Designing an antibody Fv against the SoxR helix-turn-helix domain

The target is the MerR-type helix-turn-helix domain of SoxR, the redox-sensitive transcriptional activator of Escherichia coli.

Target sequence: LLTPGEVAKRSGVAVSALHFYESKGLITSIRNSGNQRRYKRDVLRYVAIIKIAQRIGIPLATIGEAFGV

Starting Fv, numbered sequentially along each chain: VH: EVQLLESGGGLVQPGGSLRLSCAASGFNVSKKNMSWVRQAPGKGLEWVSSIYRLFNEIYYADSVKGRFTISRDNSKNTLYLQMNSLRAEDTAVYYCARLPGIYNPAQASKAVWGQGTTVTVSS VL: QAVLTQPASLSASPGASASLTCTLRSGINVDYEHIYWYQQKPGSPPQYLLRYQSDYSKQQGSGVPSRFSGSKDASANAGILLISGLQSEDEADYYCMIHYGSGIVFGGGTKLTVL

All structures and effects described here are computed predictions, not measurements, and real binding may differ.

1. The first mutant combines heavy L54V, heavy Y103V and light H34Q. Heavy Leu54 lies against target Ile49, Ala66 and Phe67, heavy Tyr103 meets target Tyr46, and light His34 grazes target Thr28 through Ile30. Together the replacements are predicted to diminish binding, so the starting Fv remains the working design. No reliable pose emerges, though the smaller valines may cover less hydrophobic surface.

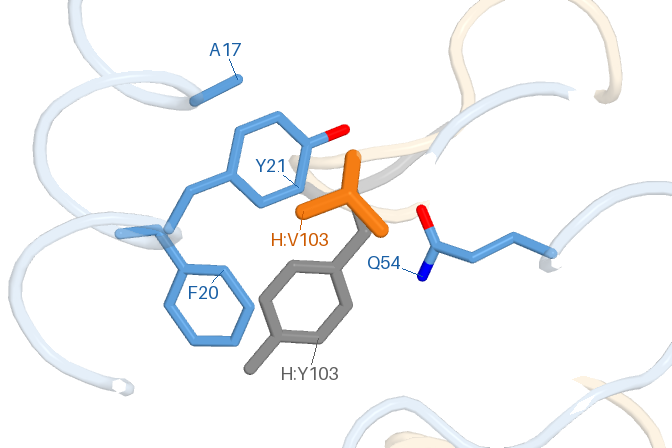
Heavy Y103V near target Ala17, Phe20, Tyr21 and Gln54, with the old binder laid onto the new pose (old side chain gray, new orange, target blue). In every panel, a dashed line is a polar contact in that particular model; the discussion ignores those that don't recur across predictions.

2. Light Y56T replaces a CDR-L2 tyrosine resting on target Arg31 and Asn35. Predicted binding diminishes. The new contacts are uncertain, but beta-branched threonine may fit poorly beside these strand residues.

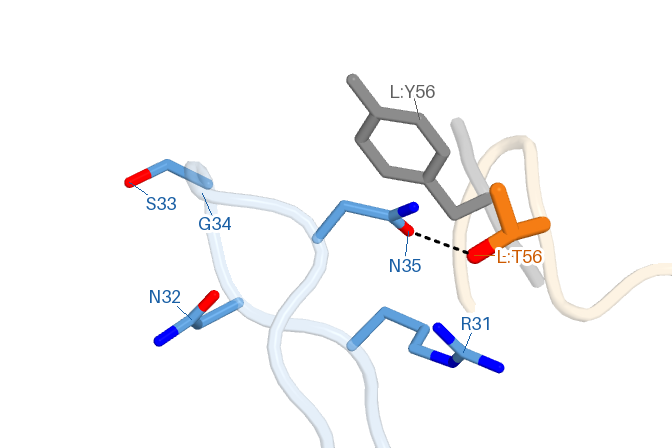
Light Y56T beside target Arg31 through Asn35.

3. Light Y56L puts leucine in place of that same ring against target Arg31 and Asn35. This too is expected to diminish binding. The pose is unresolved, but hydrophobicity alone apparently cannot stand in for tyrosine.

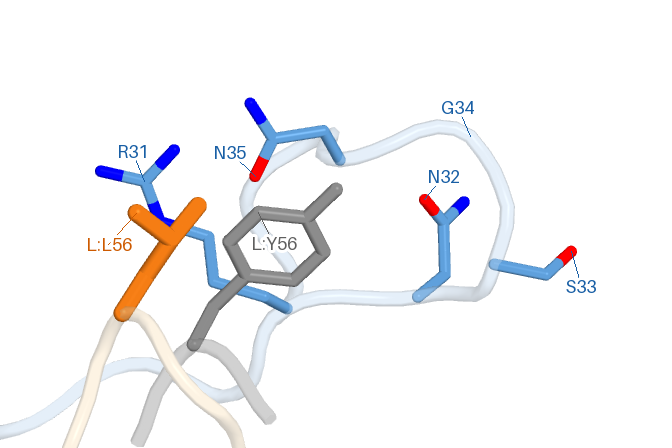
Light Y56L beside target Arg31 through Asn35.

4. Next come heavy R53N, heavy P105Y and light E33W. Heavy Arg53 hydrogen-bonds to the target's Glu65 backbone and touches its Ala66 and Gly68, heavy Pro105 sits on target Thr28, and light Glu33 forms a salt bridge with target Lys40. Predicted binding is about unchanged, and the mutant is not kept. Heavy Asn53 bonds to the target backbone at Glu65 and Ala66, heavy Tyr105 adds a backbone bond to target Thr28, and heavy Lys31 pairs with target Glu65. Losing the Lys40 salt bridge may offset such gains.

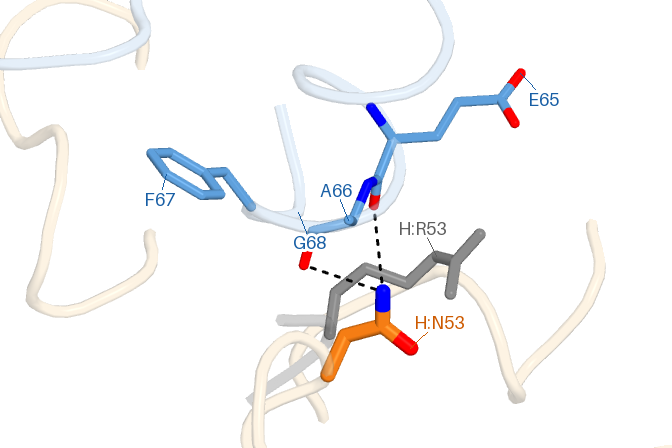
Heavy R53N with target Glu65 through Gly68.

5. Heavy K31Y, heavy Y103S and light S57D go in together. Heavy Lys31 skims target Glu65 and Gly68, heavy Tyr103 leans on target Tyr46, and light Ser57 just reaches target Arg31. The combination is predicted to diminish binding. Without a dependable pose, the cause stays open.

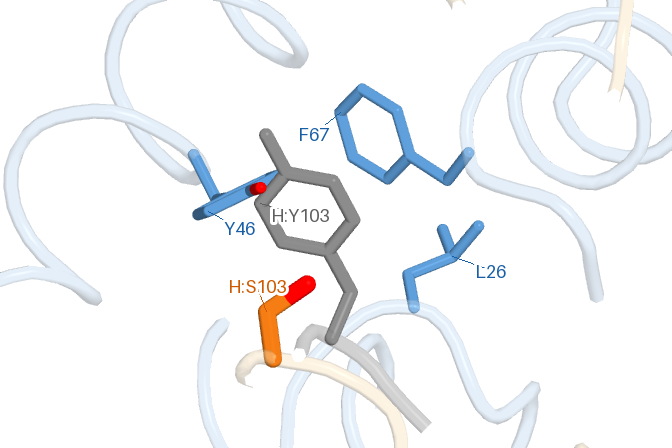
Heavy Y103S with target Leu26, Tyr46 and Phe67.

6. Heavy N33I makes a CDR-H1 residue at the edge of target Phe67 hydrophobic. Computed binding holds roughly steady, and the working design stands. The placement is too uncertain to show whether isoleucine reaches the ring.

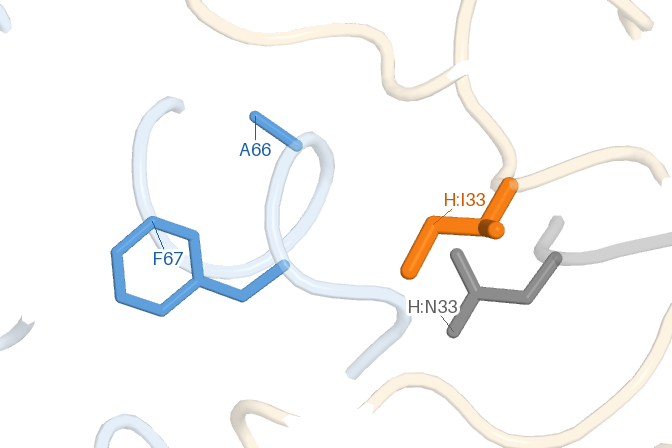
Heavy N33I near target Ala66 and Phe67.

7. This mutant carries heavy N104T, light Q53K and light Y56S. Heavy Asn104 bonds to the target's Phe67 backbone, light Gln53 touches target Ile30 and bonds to the Arg31 backbone, and light Tyr56 covers target Arg31 and Asn35. Diminished binding is predicted. Disrupting those hydrogen bonds could be responsible, but there is no trustworthy pose to check.

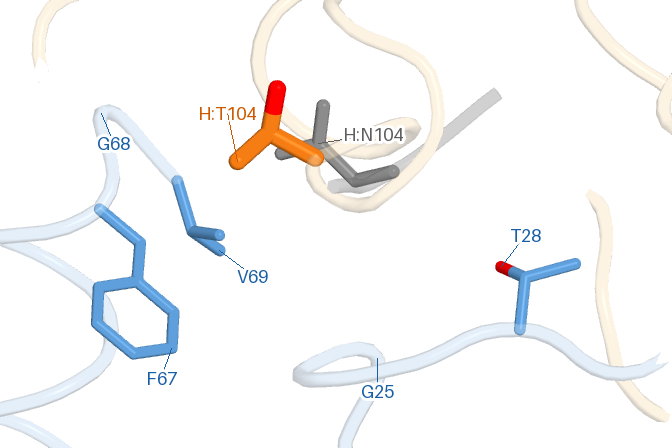
Heavy N104T with target Gly25, Thr28 and Phe67 through Val69.

8. Light Y32P alters a CDR-L1 tyrosine that contacts target Leu1 and bonds through its own backbone to target Lys40. The replacement is predicted to diminish binding. Its geometry is unclear, although proline, which restricts the backbone and lacks an amide hydrogen, may distort the loop.

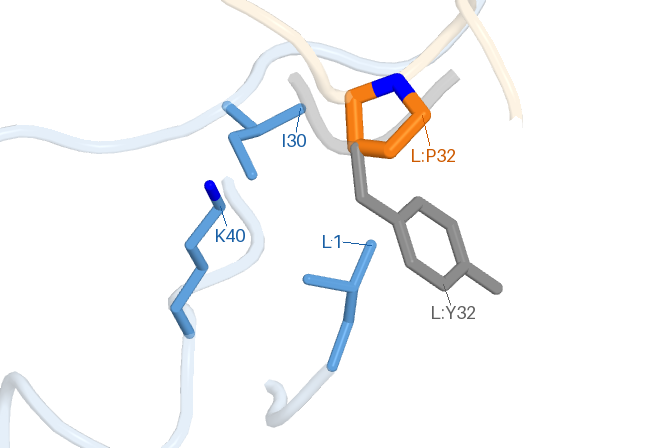
Light Y32P with target Leu1, Ile30 and Lys40.

9. Heavy Y103N, light Y32D and light Y56S replace tyrosines that meet the target at Tyr46, at Leu1 and Lys40, and at Arg31 and Asn35, respectively. The set is predicted to boost binding and becomes the working design. Heavy Asn103 stays against target Tyr46 and bonds to the Leu26 backbone, light Asp32 keeps the old contacts, and light Ser56 bonds to target Asn35. The new polar contacts may outweigh the loss of heavy Asn104's bond to target Phe67 and heavy Leu54's packing against target Ala66. No replacement can be credited individually, and light Y56S also appears in mutant 7.

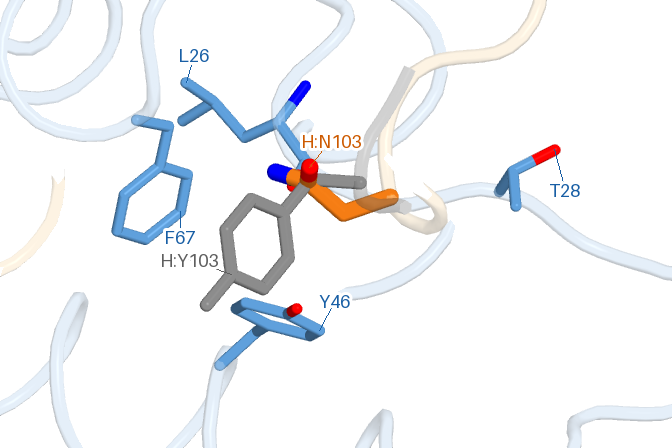
Heavy Y103N with target Leu26, Thr28, Tyr46 and Phe67.

10. Heavy R53W, heavy I102H and light H34Y follow. Heavy Arg53 now lies along target Ala66 through Gly68, heavy Ile102 brushes target Thr28, Asp42 and Tyr46, and light His34 skirts target Thr28 through Ile30. Predicted binding diminishes sharply. The added bulk may crowd the interface, though no credible pose confirms it.

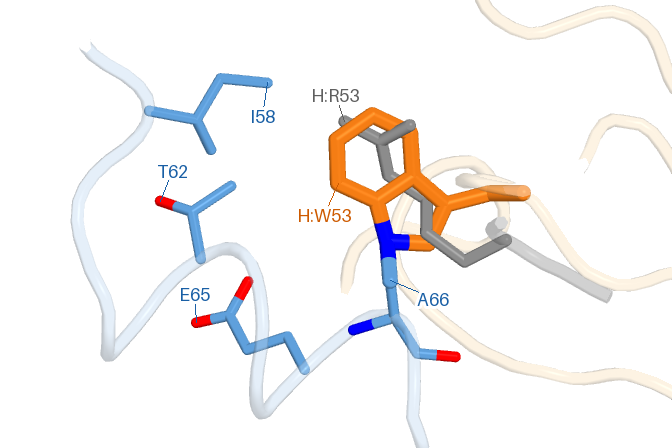
Heavy R53W near target Ile58, Thr62, Glu65 and Ala66, with the old binder laid onto the new pose.

11. Heavy Q107E changes a CDR-H3 glutamine resting against target Val69. It is expected to diminish binding greatly. The complex is poorly defined, but since the side chains are similarly shaped, placing a negative charge beside a hydrophobic residue is a plausible cause.

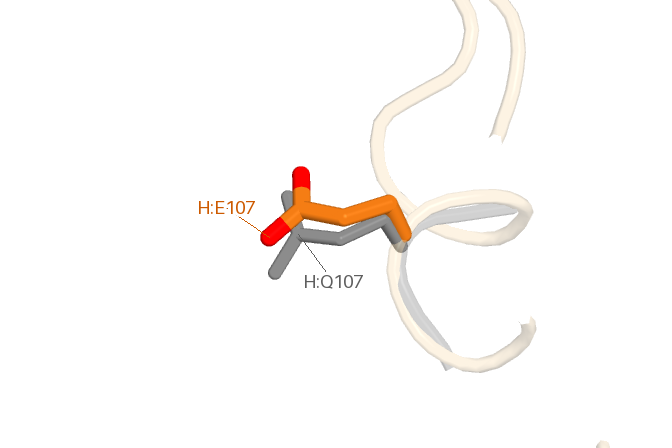
Heavy Q107E, with the old binder laid onto the new pose.

12. Heavy R53V shortens the CDR-H2 side chain lying across target Ala66, Phe67 and Gly68. A large boost in binding is predicted, and the replacement joins the working design. Valine retains contact with target Ala66 and Gly68 and adds nothing new, so contacts alone do not explain the gain. Perhaps it covers these small residues without the cost of immobilizing and desolvating arginine.

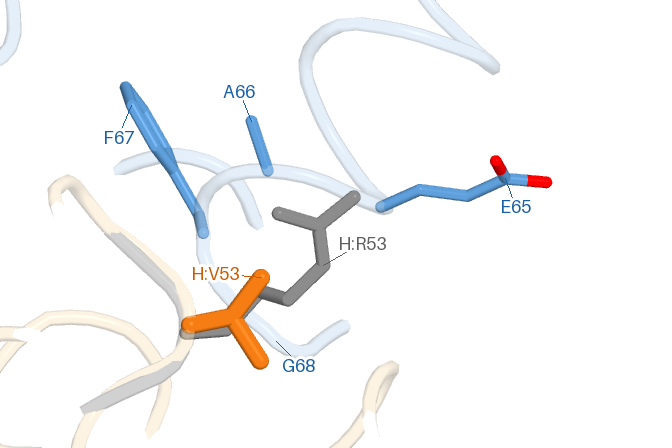
Heavy R53V with target Glu65 through Gly68.

13. Heavy N33H, heavy N104F and light D32F each introduce a ring. Heavy Asn33 grazes target Phe67 and Gly68, heavy Asn104 touches target Val69, and light Asp32 meets target Leu1 and Lys40. Modelled binding diminishes. Heavy Phe104 spreads over target Leu26, Tyr46, Phe67 and Val69, but the backbone bonds from heavy Leu54 to target Ala66 and from light position 32 to target Lys40 disappear. The extra packing may come at the price of displaced neighbors.

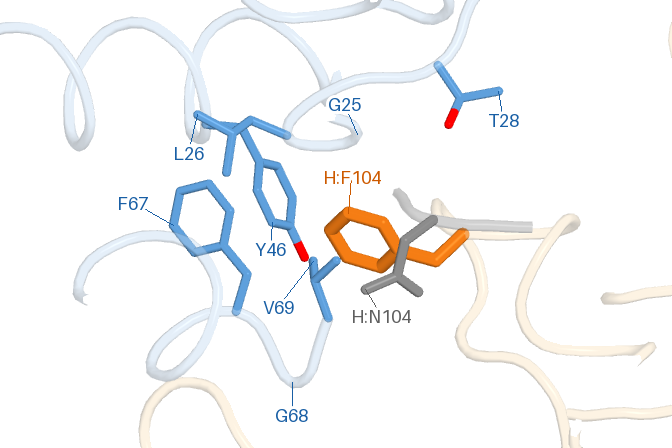
Heavy N104F among target Leu26, Tyr46, Phe67 and Val69.

14. Here the replacements are heavy K31H, heavy N33Y and light D32Y. Heavy Lys31 now forms a salt bridge with target Glu65, heavy Asn33 borders target Phe67 and Gly68, and light Asp32 engages target Leu1 and Lys40. The mutant is predicted to diminish binding severely. Its pose is unreliable, leaving the lost charge pair and the bulky tyrosines as possible causes.

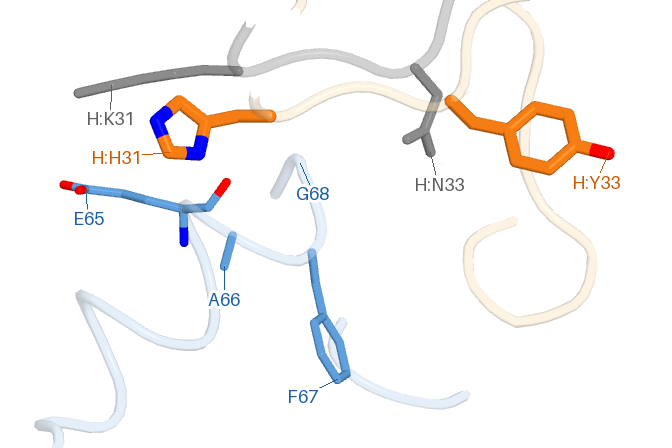
Heavy K31H and N33Y with target Glu65 through Gly68.

15. Light D32W alone replaces the aspartate next to target Leu1 and Lys40. Binding is expected to diminish. Tryptophan keeps those contacts and reaches target Ile30, but heavy Leu54, Ile102 and Asn103 lose their respective contacts with target Ile49, Tyr46 and Leu26. The large ring may shift the Fv at the heavy chain's expense, despite new hydrogen bonds elsewhere.

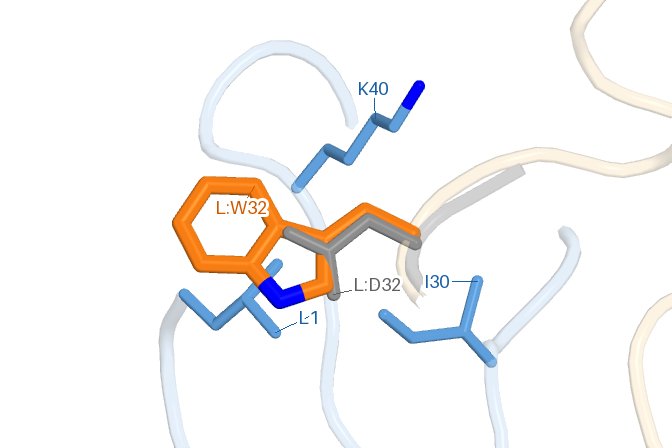
Light D32W with target Leu1, Ile30 and Lys40.

16. Light H34Y enlarges a histidine in faint contact with target Thr28, Ser29 and Ile30. The prediction is diminished binding. Tyrosine settles on target Thr28 and bonds to the Ser29 backbone. However, heavy Asn103 trades its bond to target Leu26 for one to Asp42, and light Asp32 loses its bond to target Lys40. Again, a local gain seems to disturb the wider fit.

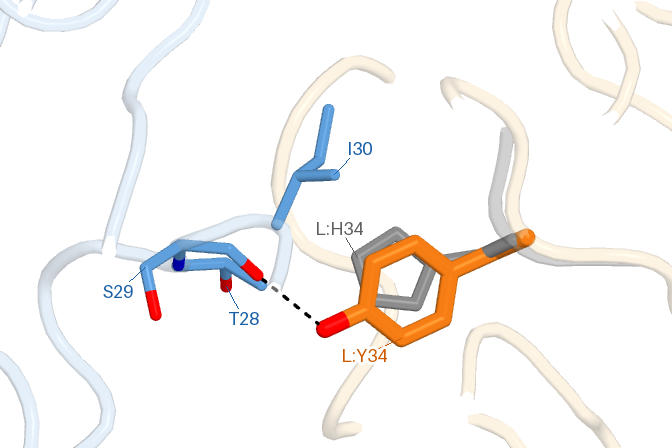
Light H34Y with target Thr28, Ser29 and Ile30.

17. Heavy N104S trims the CDR-H3 asparagine lying against target Val69. It is predicted to boost binding and is carried forward. Serine only brushes target Gly25 and Val69, while heavy Asn33 gains a bond to the target's Phe67 backbone and heavy Leu54 leaves target Tyr46. The smaller side chain may let neighboring loops seat more comfortably.

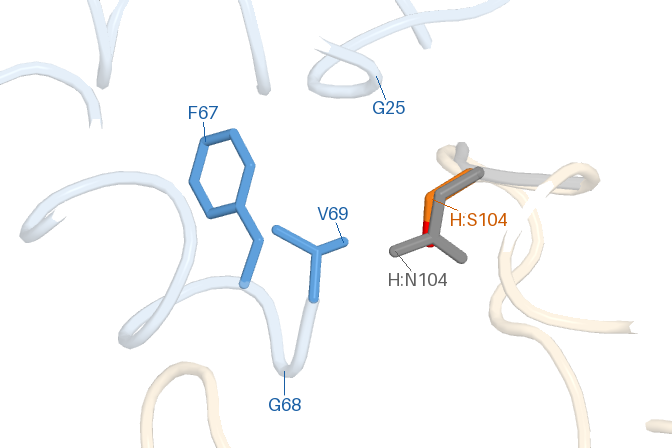
Heavy N104S with target Gly25 and Phe67 through Val69.

The best design overall is mutant 17, carrying heavy R53V, Y103N and N104S with light Y32D and Y56S. It is predicted to bind far better than the starting Fv, with moderate confidence in the modelled interface.

Final sequence: VH: EVQLLESGGGLVQPGGSLRLSCAASGFNVSKKNMSWVRQAPGKGLEWVSSIYVLFNEIYYADSVKGRFTISRDNSKNTLYLQMNSLRAEDTAVYYCARLPGINSPAQASKAVWGQGTTVTVSS VL: QAVLTQPASLSASPGASASLTCTLRSGINVDDEHIYWYQQKPGSPPQYLLRYQSDSSKQQGSGVPSRFSGSKDASANAGILLISGLQSEDEADYYCMIHYGSGIVFGGGTKLTVL

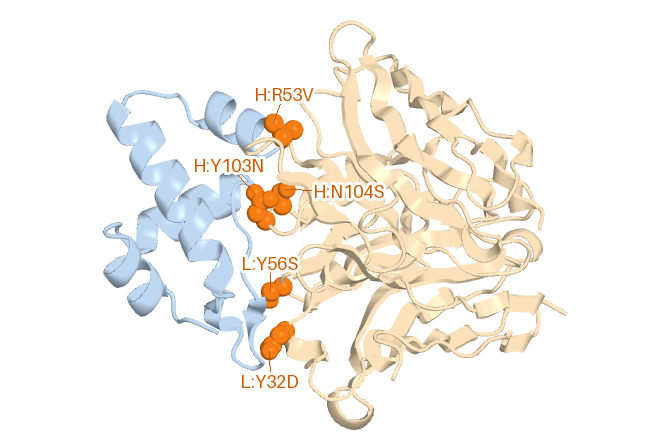
The whole final complex, with the target pale blue, the binder pale orange and side chains that differ from the start as orange spheres.

For this target, the predictions favor a hydrophobic CDR-H2 against the helical patch: compact heavy Val53 on target Ala66 and Gly68, heavy Leu54 on target Ile49 and Phe67, and heavy Phe55 on target Arg45 and Ile49. In CDR-H3 they favor small Ser104 and neutral Gln107 near target Val69. Heavy Ile102 and Asn103 cover target Tyr46, and heavy Pro105 meets target Thr28.

Around that core, the favored design uses heavy Asn33 and Asn103 and light His34 and Gln53 to hydrogen-bond to exposed target backbone. Heavy Glu57 and light Glu33 supply acidic partners for target Arg45 and Lys40. Short polar residues at heavy 103 and light 32 and 56 are supported as a group, whereas heavy Val53 and Ser104 each boost predicted binding alone.

The predictions argue against glutamate at heavy 107, proline or tryptophan at light 32, tyrosine at light 34, and threonine or leucine at light 56. They also suggest caution with added aromatic bulk, which repeatedly gains local contacts while costing others across the interface.